Interviewer: The target is a RelE/ParE family toxin from a type II toxin-antitoxin system of Acidobacteriaceae.

Target sequence: MPLQVEYHKSAEKYLEKLDQPLQNRIKKKIEEIAAEPDNPRLSLPLAATTKRGSRVGKYRILLLVKEPLLYVVEVDSRGQIYRTL

Starting nanobody: EVQLVESGGGLVEAGGSLRLSCVASGLTSSIRAMAWFRQVPGQEREFVSHITVKLGWTYYADSVKGRFTISRDNAKNAMYLQMNELKPDDTAVYYCAARRAYGWGIREPERYDFWGQGTQVTVSS

Modelled complex:
């Protein structure tokens, strides 16, 4: 059974700022991950943590699997990193 | 504040369909998501479905997935639940709920700020 998806408030707010086609691409990827949470083509475990990572284009998605839930912890892009440096 | 009014409940035979409506009024710009919960007397409220206002993303309890469809008309501040293939186990009071917050806990009744009065759905065999 697919995992049930929930979004951290920061990820949800970030997604609302994206245009709709990109929102849909990210949503589709996350739903695919929820259906196959261990599939390395969709997401990869991160070292020294229980979290997983995935990407859609330049956007990074940080995930946490806690069955029956898939938590979307963060969504960001590389451009925002340069603003803080 | 926000007021929520449900309608569309009633008596229907098993295998039948009903469409619930919930109209929001008041400070509706504060609403980030809406949901349907249901309750059988003597039991806790059960999550049914959730929809986000801006993203339009939908979520369902496993027990209703494939049979129920949540939707929203943003212009009318209205939310709908199309219930198909109804079973006696779907008999309950259905509540519309709304929340101002983003984030976790979309399936938890305590995470919702506003509630309607409820509408009875009865599915006979």
């Amino acid at each position: 059974m697919p995992l049930q998806v929930e979004y951290h408030k920061s990820a949800e707010k970030y997604l609302e700022k994206l245009d709709q086609p990109l929102q849909n691409r990210i949503k589709k990827k996350i739903e695919e991950i929820a259906a196959e949470p261990d599939n390395p083509r969709l997401s990869l475990p991160l070292a020294a943590t229980t979290k997983r990572g995935s990407r859609v284009g330049k956007y990074r998605i940080l995930l946490l699997v806690k069955e029956p839930l898939l938590y979307v912890v963060e969504v960001d892009s590389r451009g925002q990193i340069y603003r803080t440096l | 504040e926000v007021q929520l009014v449900e309608s569309g409940g009633g008596l229907v035979e098993a295998g039948g369909s009903l469409r619930l409506s919930c109209v929001a009024s008041g400070l509706t710009s504060s609403i980030r998501a809406m949901a349907w919960f249901r309750q059988v007397p003597g039991q806790e409220r059960e999550f049914v479905s959730h929809i986000t206002v801006k993203l339009g993303w939908t979520y369902y309890a496993d027990s209703v997935k494939g049979r129920f469809t949540i939707s929203r008309d943003n212009a009318k501040n209205a939310m709908y639940l199309q219930m198909n293939e109804l079973k006696p186990d779907d008999t309950a009071v259905y509540y519309c709920a709304a929340r101002r917050a983003y984030g976790w806990g979309i399936r938890e009744p305590e995470r919702y700020d506003f509630w309607g009065q409820g509408t009875q759905v009865t599915v006979s065999s």

Designer: Every structure and outcome here is a computed prediction, not a laboratory measurement.

Interviewer: Numbering each chain sequentially, does phenylalanine in place of the binder's Tyr59 hurt or help binding?

Designer: It helps, by prediction. This CDR2 ring still rests against the target's Tyr7 and now reaches Val5 too, so the strand may suit a ring without a polar hydroxyl. We carry Phe59 forward.

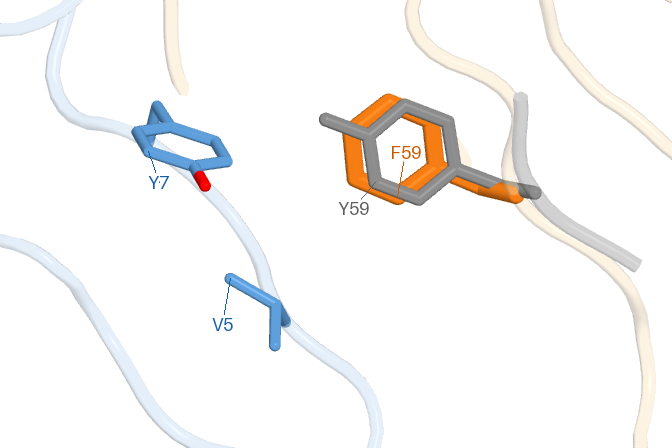
Phenylalanine in place of Tyr59 near Val5 and Tyr7, with the old side chain gray, the new one orange and target residues blue. Throughout, dashed lines are the polar contacts of just the one model drawn; the discussion ignores those that don't recur across predictions.

Interviewer: What does phenylalanine in place of Gly105, in CDR3, do to binding strength?

Designer: Predicted strength drops sharply. The backbone hydrogen bond to the target's Glu6 survives, but the binder's Gly103 loses its bond to Glu12, and its Trp104 leaves Val72. The added ring probably distorts the loop.

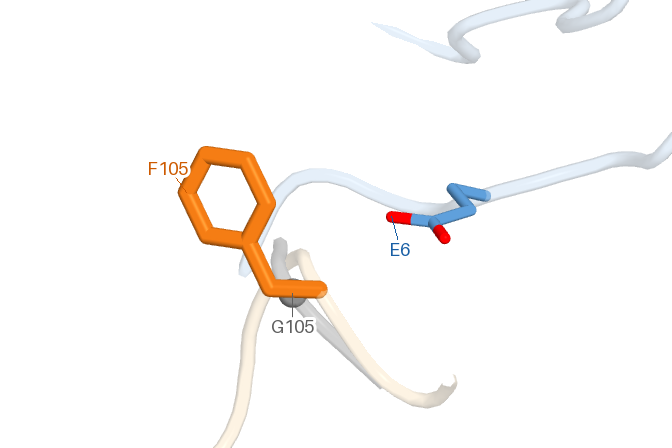
Phenylalanine in place of Gly105, with the target's Glu6.

Interviewer: Would lysine in place of Arg107, also in CDR3, mature affinity?

Designer: No, it erodes predicted affinity. Arginine lies against the target's Gln4, Glu6 and Leu69, hydrogen-bonding to Gln4 and forming a salt bridge with Glu6. Lysine keeps only the hydrogen bond, and other binder residues lose packing. Positive charge alone seems insufficient.

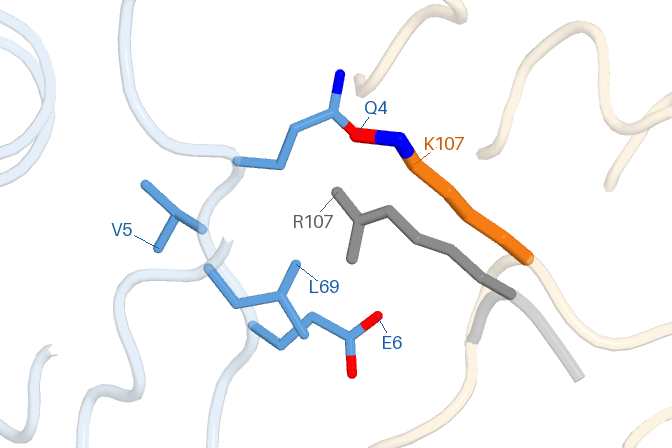
Lysine in place of Arg107, with the target's Gln4, Val5, Glu6 and Leu69.

Interviewer: With alanine in place of Gly103, is the binder worse than the best design so far?

Designer: Yes, it is predicted to bind far worse. Glycine's backbone hydrogen-bonds to the target's Glu12, while the alanine variant has no reliable placement. Even a methyl group may crowd this part of CDR3 or restrict its shape.

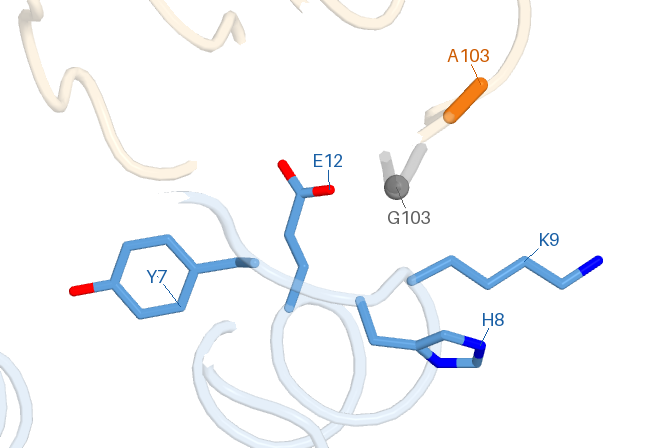
Alanine in place of Gly103, with the target's Tyr7, His8, Lys9 and Glu12.

Interviewer: Is tyrosine in place of Ile106, in CDR3, positive, negative or null for affinity?

Designer: Negative, most likely, as modelled. Tyrosine keeps isoleucine's packing on the target's Glu6 and adds hydrogen bonds to Glu12 and the Tyr7 backbone. The binder's Trp104 also gains a backbone bond with Tyr7, though it leaves Val72. These contacts don't readily explain the decline.

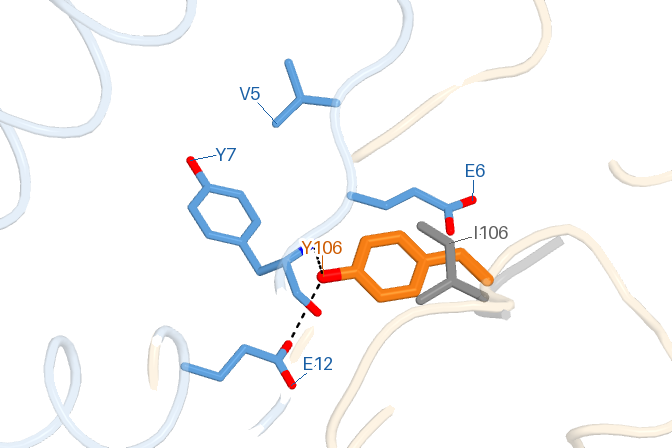
Tyrosine in place of Ile106, with the target's Val5, Glu6, Tyr7 and Glu12.

Interviewer: Where does the variant with phenylalanine in place of Trp104 land relative to the best design so far?

Designer: Above it, in the prediction. The smaller ring retains the target's Glu6, Tyr7, His8 and Tyr71 but gives up Val72, and the binder's Phe59 loses Val5. A backbone-to-backbone hydrogen bond forms between residue 104 and Tyr7, perhaps because CDR3 settles closer to the strand. Phe104 joins Phe59 from here on.

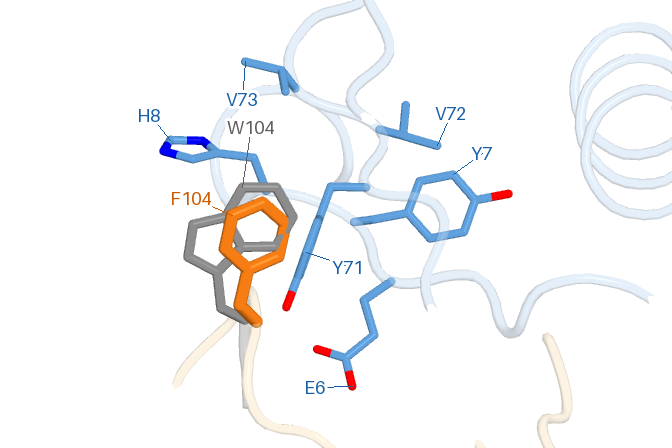
Phenylalanine in place of Trp104, with the target's Glu6, Tyr7, His8, Tyr71, Val72 and Val73.

Interviewer: Does serine in place of Gly105 help or hurt?

Designer: It hurts predicted binding badly. Serine keeps the backbone bond to the target's Glu6, but the binder loses hydrogen bonds from Gly103 to Glu12, Phe104 to Tyr7 and Arg107 to the Val5 backbone. Even a small side chain appears to unsettle the loop.

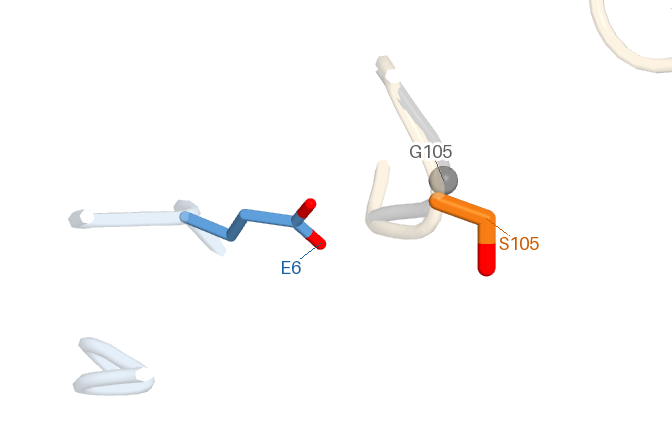
Serine in place of Gly105, with the target's Glu6.

Interviewer: How does isoleucine in place of Gly105 affect binding strength?

Designer: Computed strength falls steeply. The backbone bond to the target's Glu6 disappears, and isoleucine only grazes residues 2 to 5 and Glu31. The binder's Gly103 loses its hydrogen bond and Arg107 its salt bridge. This position seems to need glycine's compactness or flexibility.

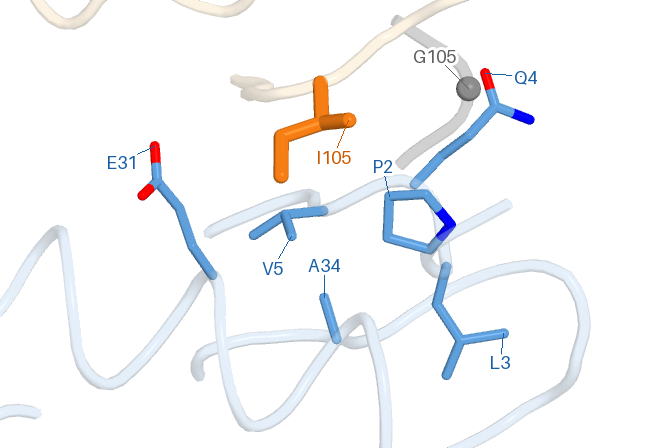
Isoleucine in place of Gly105, with the old binder overlaid on the new pose and the target's Pro2, Leu3, Gln4, Val5, Glu31 and Ala34.

Interviewer: Is tryptophan in place of Arg107 an affinity-maturing replacement?

Designer: No, predicted affinity erodes severely. Tryptophan lies against the target's Gln4, Glu6 and Leu69, but loses the salt bridge and the hydrogen bonds to Gln4 and Val5. Taken with lysine, this suggests the site wants both arginine's charge and its broad, hydrogen-bonding tip.

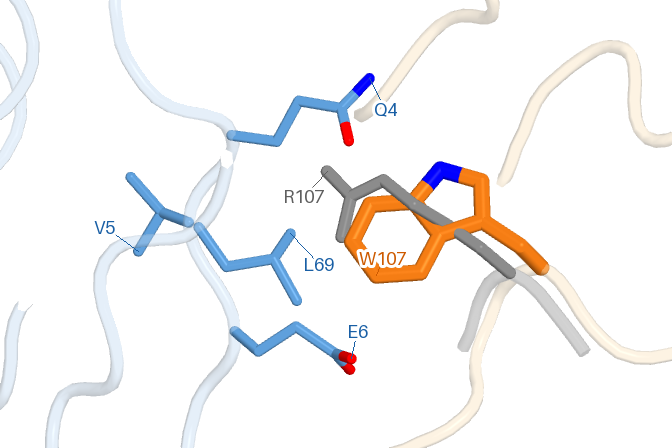
Tryptophan in place of Arg107, with the target's Gln4, Val5, Glu6 and Leu69.

Interviewer: Does asparagine in place of Leu55, in CDR2, leave a worse binder?

Designer: Yes, a far worse one by prediction. Leucine nestles against Leu15, Glu16 and Gln23 on the target's helices, whereas the asparagine variant finds no dependable pose. A polar amide is probably a poor partner for Leu15.

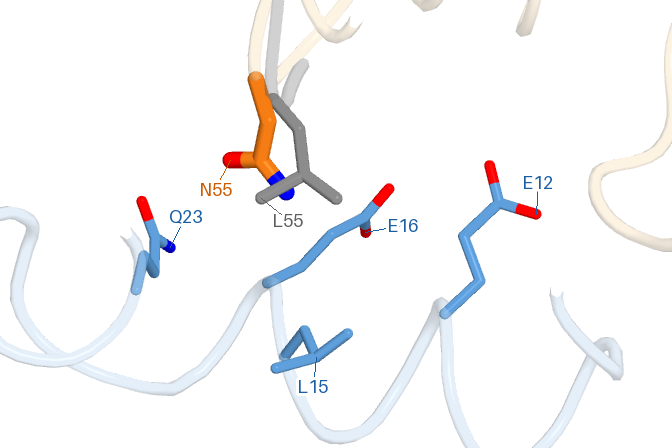
Asparagine in place of Leu55, overlaid on the earlier design's pose, with the target's Glu12, Leu15, Glu16 and Gln23.

Interviewer: How would you rate tryptophan in place of Tyr102, in CDR3?

Designer: Strongly negative for predicted affinity. Tyrosine lies along the target's helix at Lys9, Glu12, Lys13 and Glu16, hydrogen-bonding to Glu16. With tryptophan, the complex cannot be placed confidently. The larger ring, lacking a hydroxyl, may match neither the shape nor that bond.

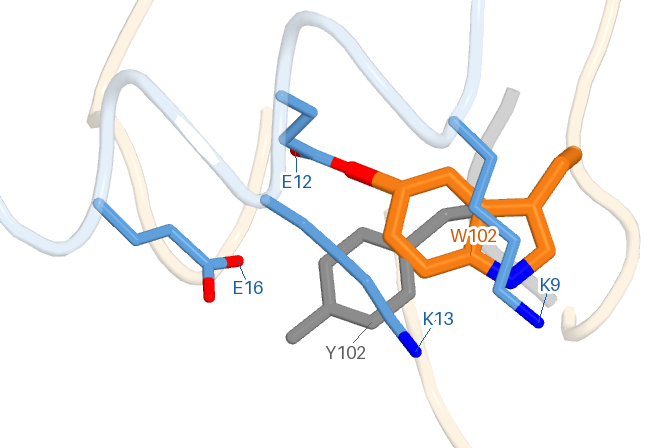
Tryptophan in place of Tyr102, with the target's Lys9, Glu12, Lys13 and Glu16.

Interviewer: Where does valine in place of Trp57, in CDR2, land?

Designer: Far below the best design so far, as computed. Tryptophan spans the target's Tyr7, Leu15, Gln23 and Lys27, while valine reaches only Tyr7. The binder's Phe59 shifts from Tyr7 to Gln4 and Val5, and its Leu55 gains a backbone bond to Lys27. CDR2 apparently rearranges without making up for the ring.

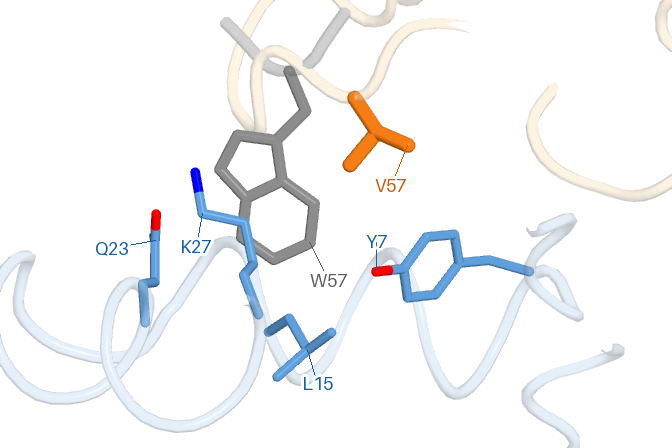
Valine in place of Trp57, with the target's Tyr7, Leu15, Gln23 and Lys27.

Interviewer: Does serine in place of Ile106 hurt or help?

Designer: It hurts greatly, in the prediction. Serine trades packing on the target's Glu6 for hydrogen bonds to it, while the binder's Gly103 loses its bond to Glu12. Isoleucine's nonpolar shape may support the loop in a way these bonds cannot.

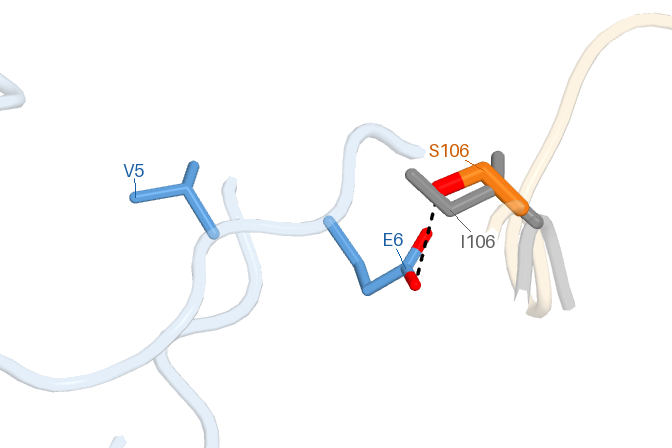
Serine in place of Ile106, with the target's Val5 and Glu6.

Interviewer: What is the impact of tyrosine in place of Trp57?

Designer: Expected binding strength decreases sharply. No trustworthy pose emerges, so there are no new contacts to compare. An aromatic ring alone seems unable to replace tryptophan's reach from the target's strand to its helices.

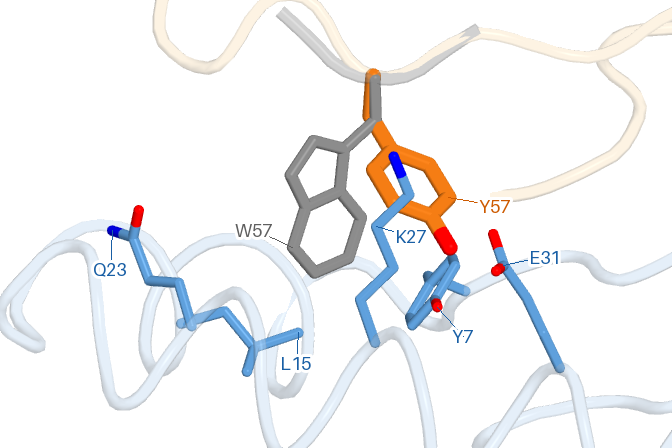
Tyrosine in place of Trp57, overlaid on the earlier design's pose, with the target's Tyr7, Leu15, Gln23, Lys27 and Glu31.

Interviewer: Would isoleucine in place of Trp57 mature affinity?

Designer: No, modelled affinity erodes heavily. Isoleucine touches the target's Tyr7 and Lys27 but misses Leu15 and Gln23, and CDR2 shifts much as with valine. All three replacements point to a need for tryptophan's broad, flat surface.

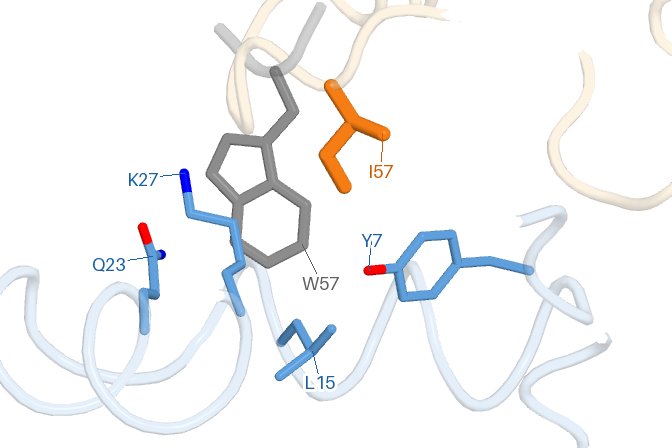
Isoleucine in place of Trp57, with the target's Tyr7, Leu15, Gln23 and Lys27.

Interviewer: Is the binder worse with lysine in place of Ile106?

Designer: Yes, it is predicted to bind worse. Lysine gains a salt bridge with the target's Glu12 but stops packing on Glu6, and the binder's Arg107 loses its bond to the Val5 backbone. The new charge pair apparently fails to compensate.

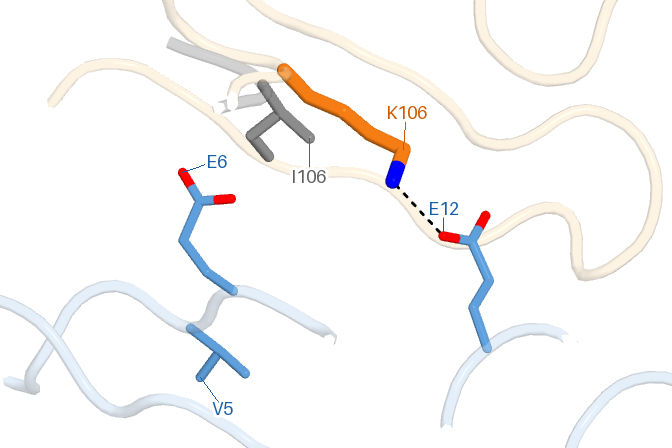
Lysine in place of Ile106, with the target's Val5, Glu6 and Glu12.

Interviewer: Positive, negative or null for histidine in place of Ile106?

Designer: Strongly negative, as modelled. Histidine still rests on the target's Glu6, but the binder's Arg107 loses both its salt bridge and its bond to Val5. Position 106 may matter largely through how it holds its neighbours.

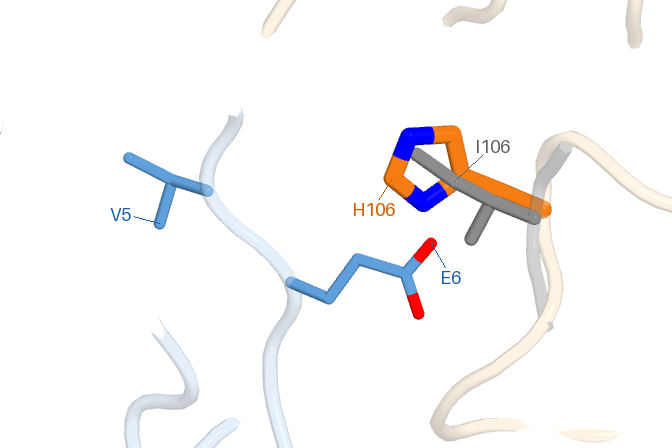
Histidine in place of Ile106, with the target's Val5 and Glu6.

Interviewer: Where does the variant with valine in place of Leu55 land?

Designer: Far below the best design so far, by prediction. Valine retains the target's Glu16 and Gln23 but no longer reaches Leu15. Together with asparagine, this suggests the position needs length as well as nonpolar character.

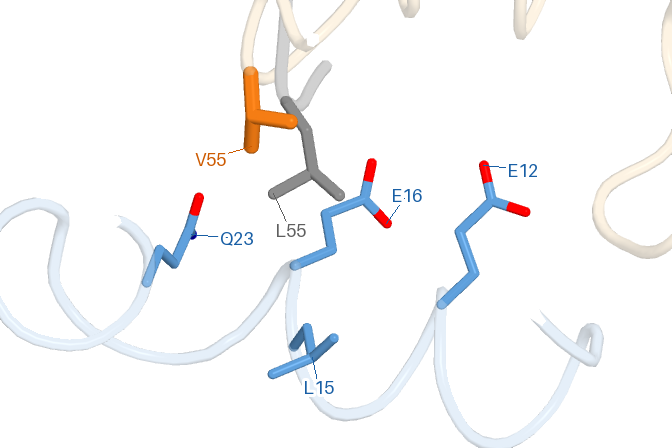
Valine in place of Leu55, with the target's Glu12, Leu15, Glu16 and Gln23.

Interviewer: Which design is best overall?

Designer: The one carrying Phe59 and Phe104, which is predicted to bind far better than the starting nanobody, with a confidently modelled interface.

Its sequence: EVQLVESGGGLVEAGGSLRLSCVASGLTSSIRAMAWFRQVPGQEREFVSHITVKLGWTFYADSVKGRFTISRDNAKNAMYLQMNELKPDDTAVYYCAARRAYGFGIREPERYDFWGQGTQVTVSS

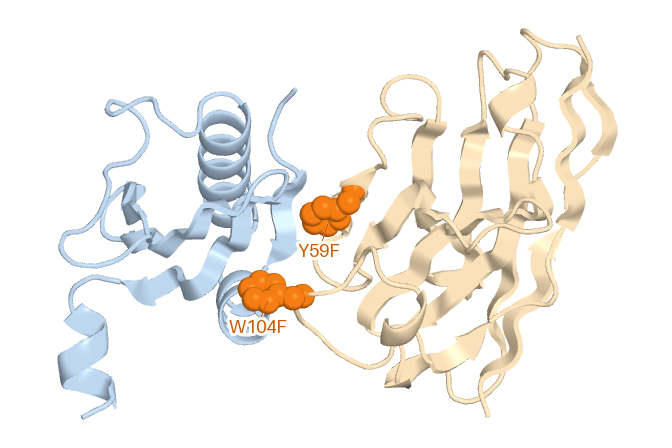
The whole final complex, with the target pale blue, the binder pale orange and the side chains that differ from the start as orange spheres.

Interviewer: What does this target want from a binder?

Designer: The predictions favor a binder that covers both the strand from Gln4 to Tyr7 and the neighbouring helices. In CDR2, that means leucine at 55 to reach the target's Leu15, tryptophan at 57 to span Tyr7 to Lys27, and phenylalanine at 59 against Tyr7.

In CDR3, they favor tyrosine at 102 bonding to the target's Glu16, glycines at 103 and 105 whose backbones bond to Glu12 and Glu6, and phenylalanine at 104 beside Tyr7 and Tyr71. Isoleucine at 106 packs on Glu6, and arginine at 107 engages Gln4, Val5 and Glu6.

They argue against adding side chains at those glycines, shrinking the binder's Leu55 or Trp57, enlarging its Tyr102, or giving up its Ile106 for extra polar contacts.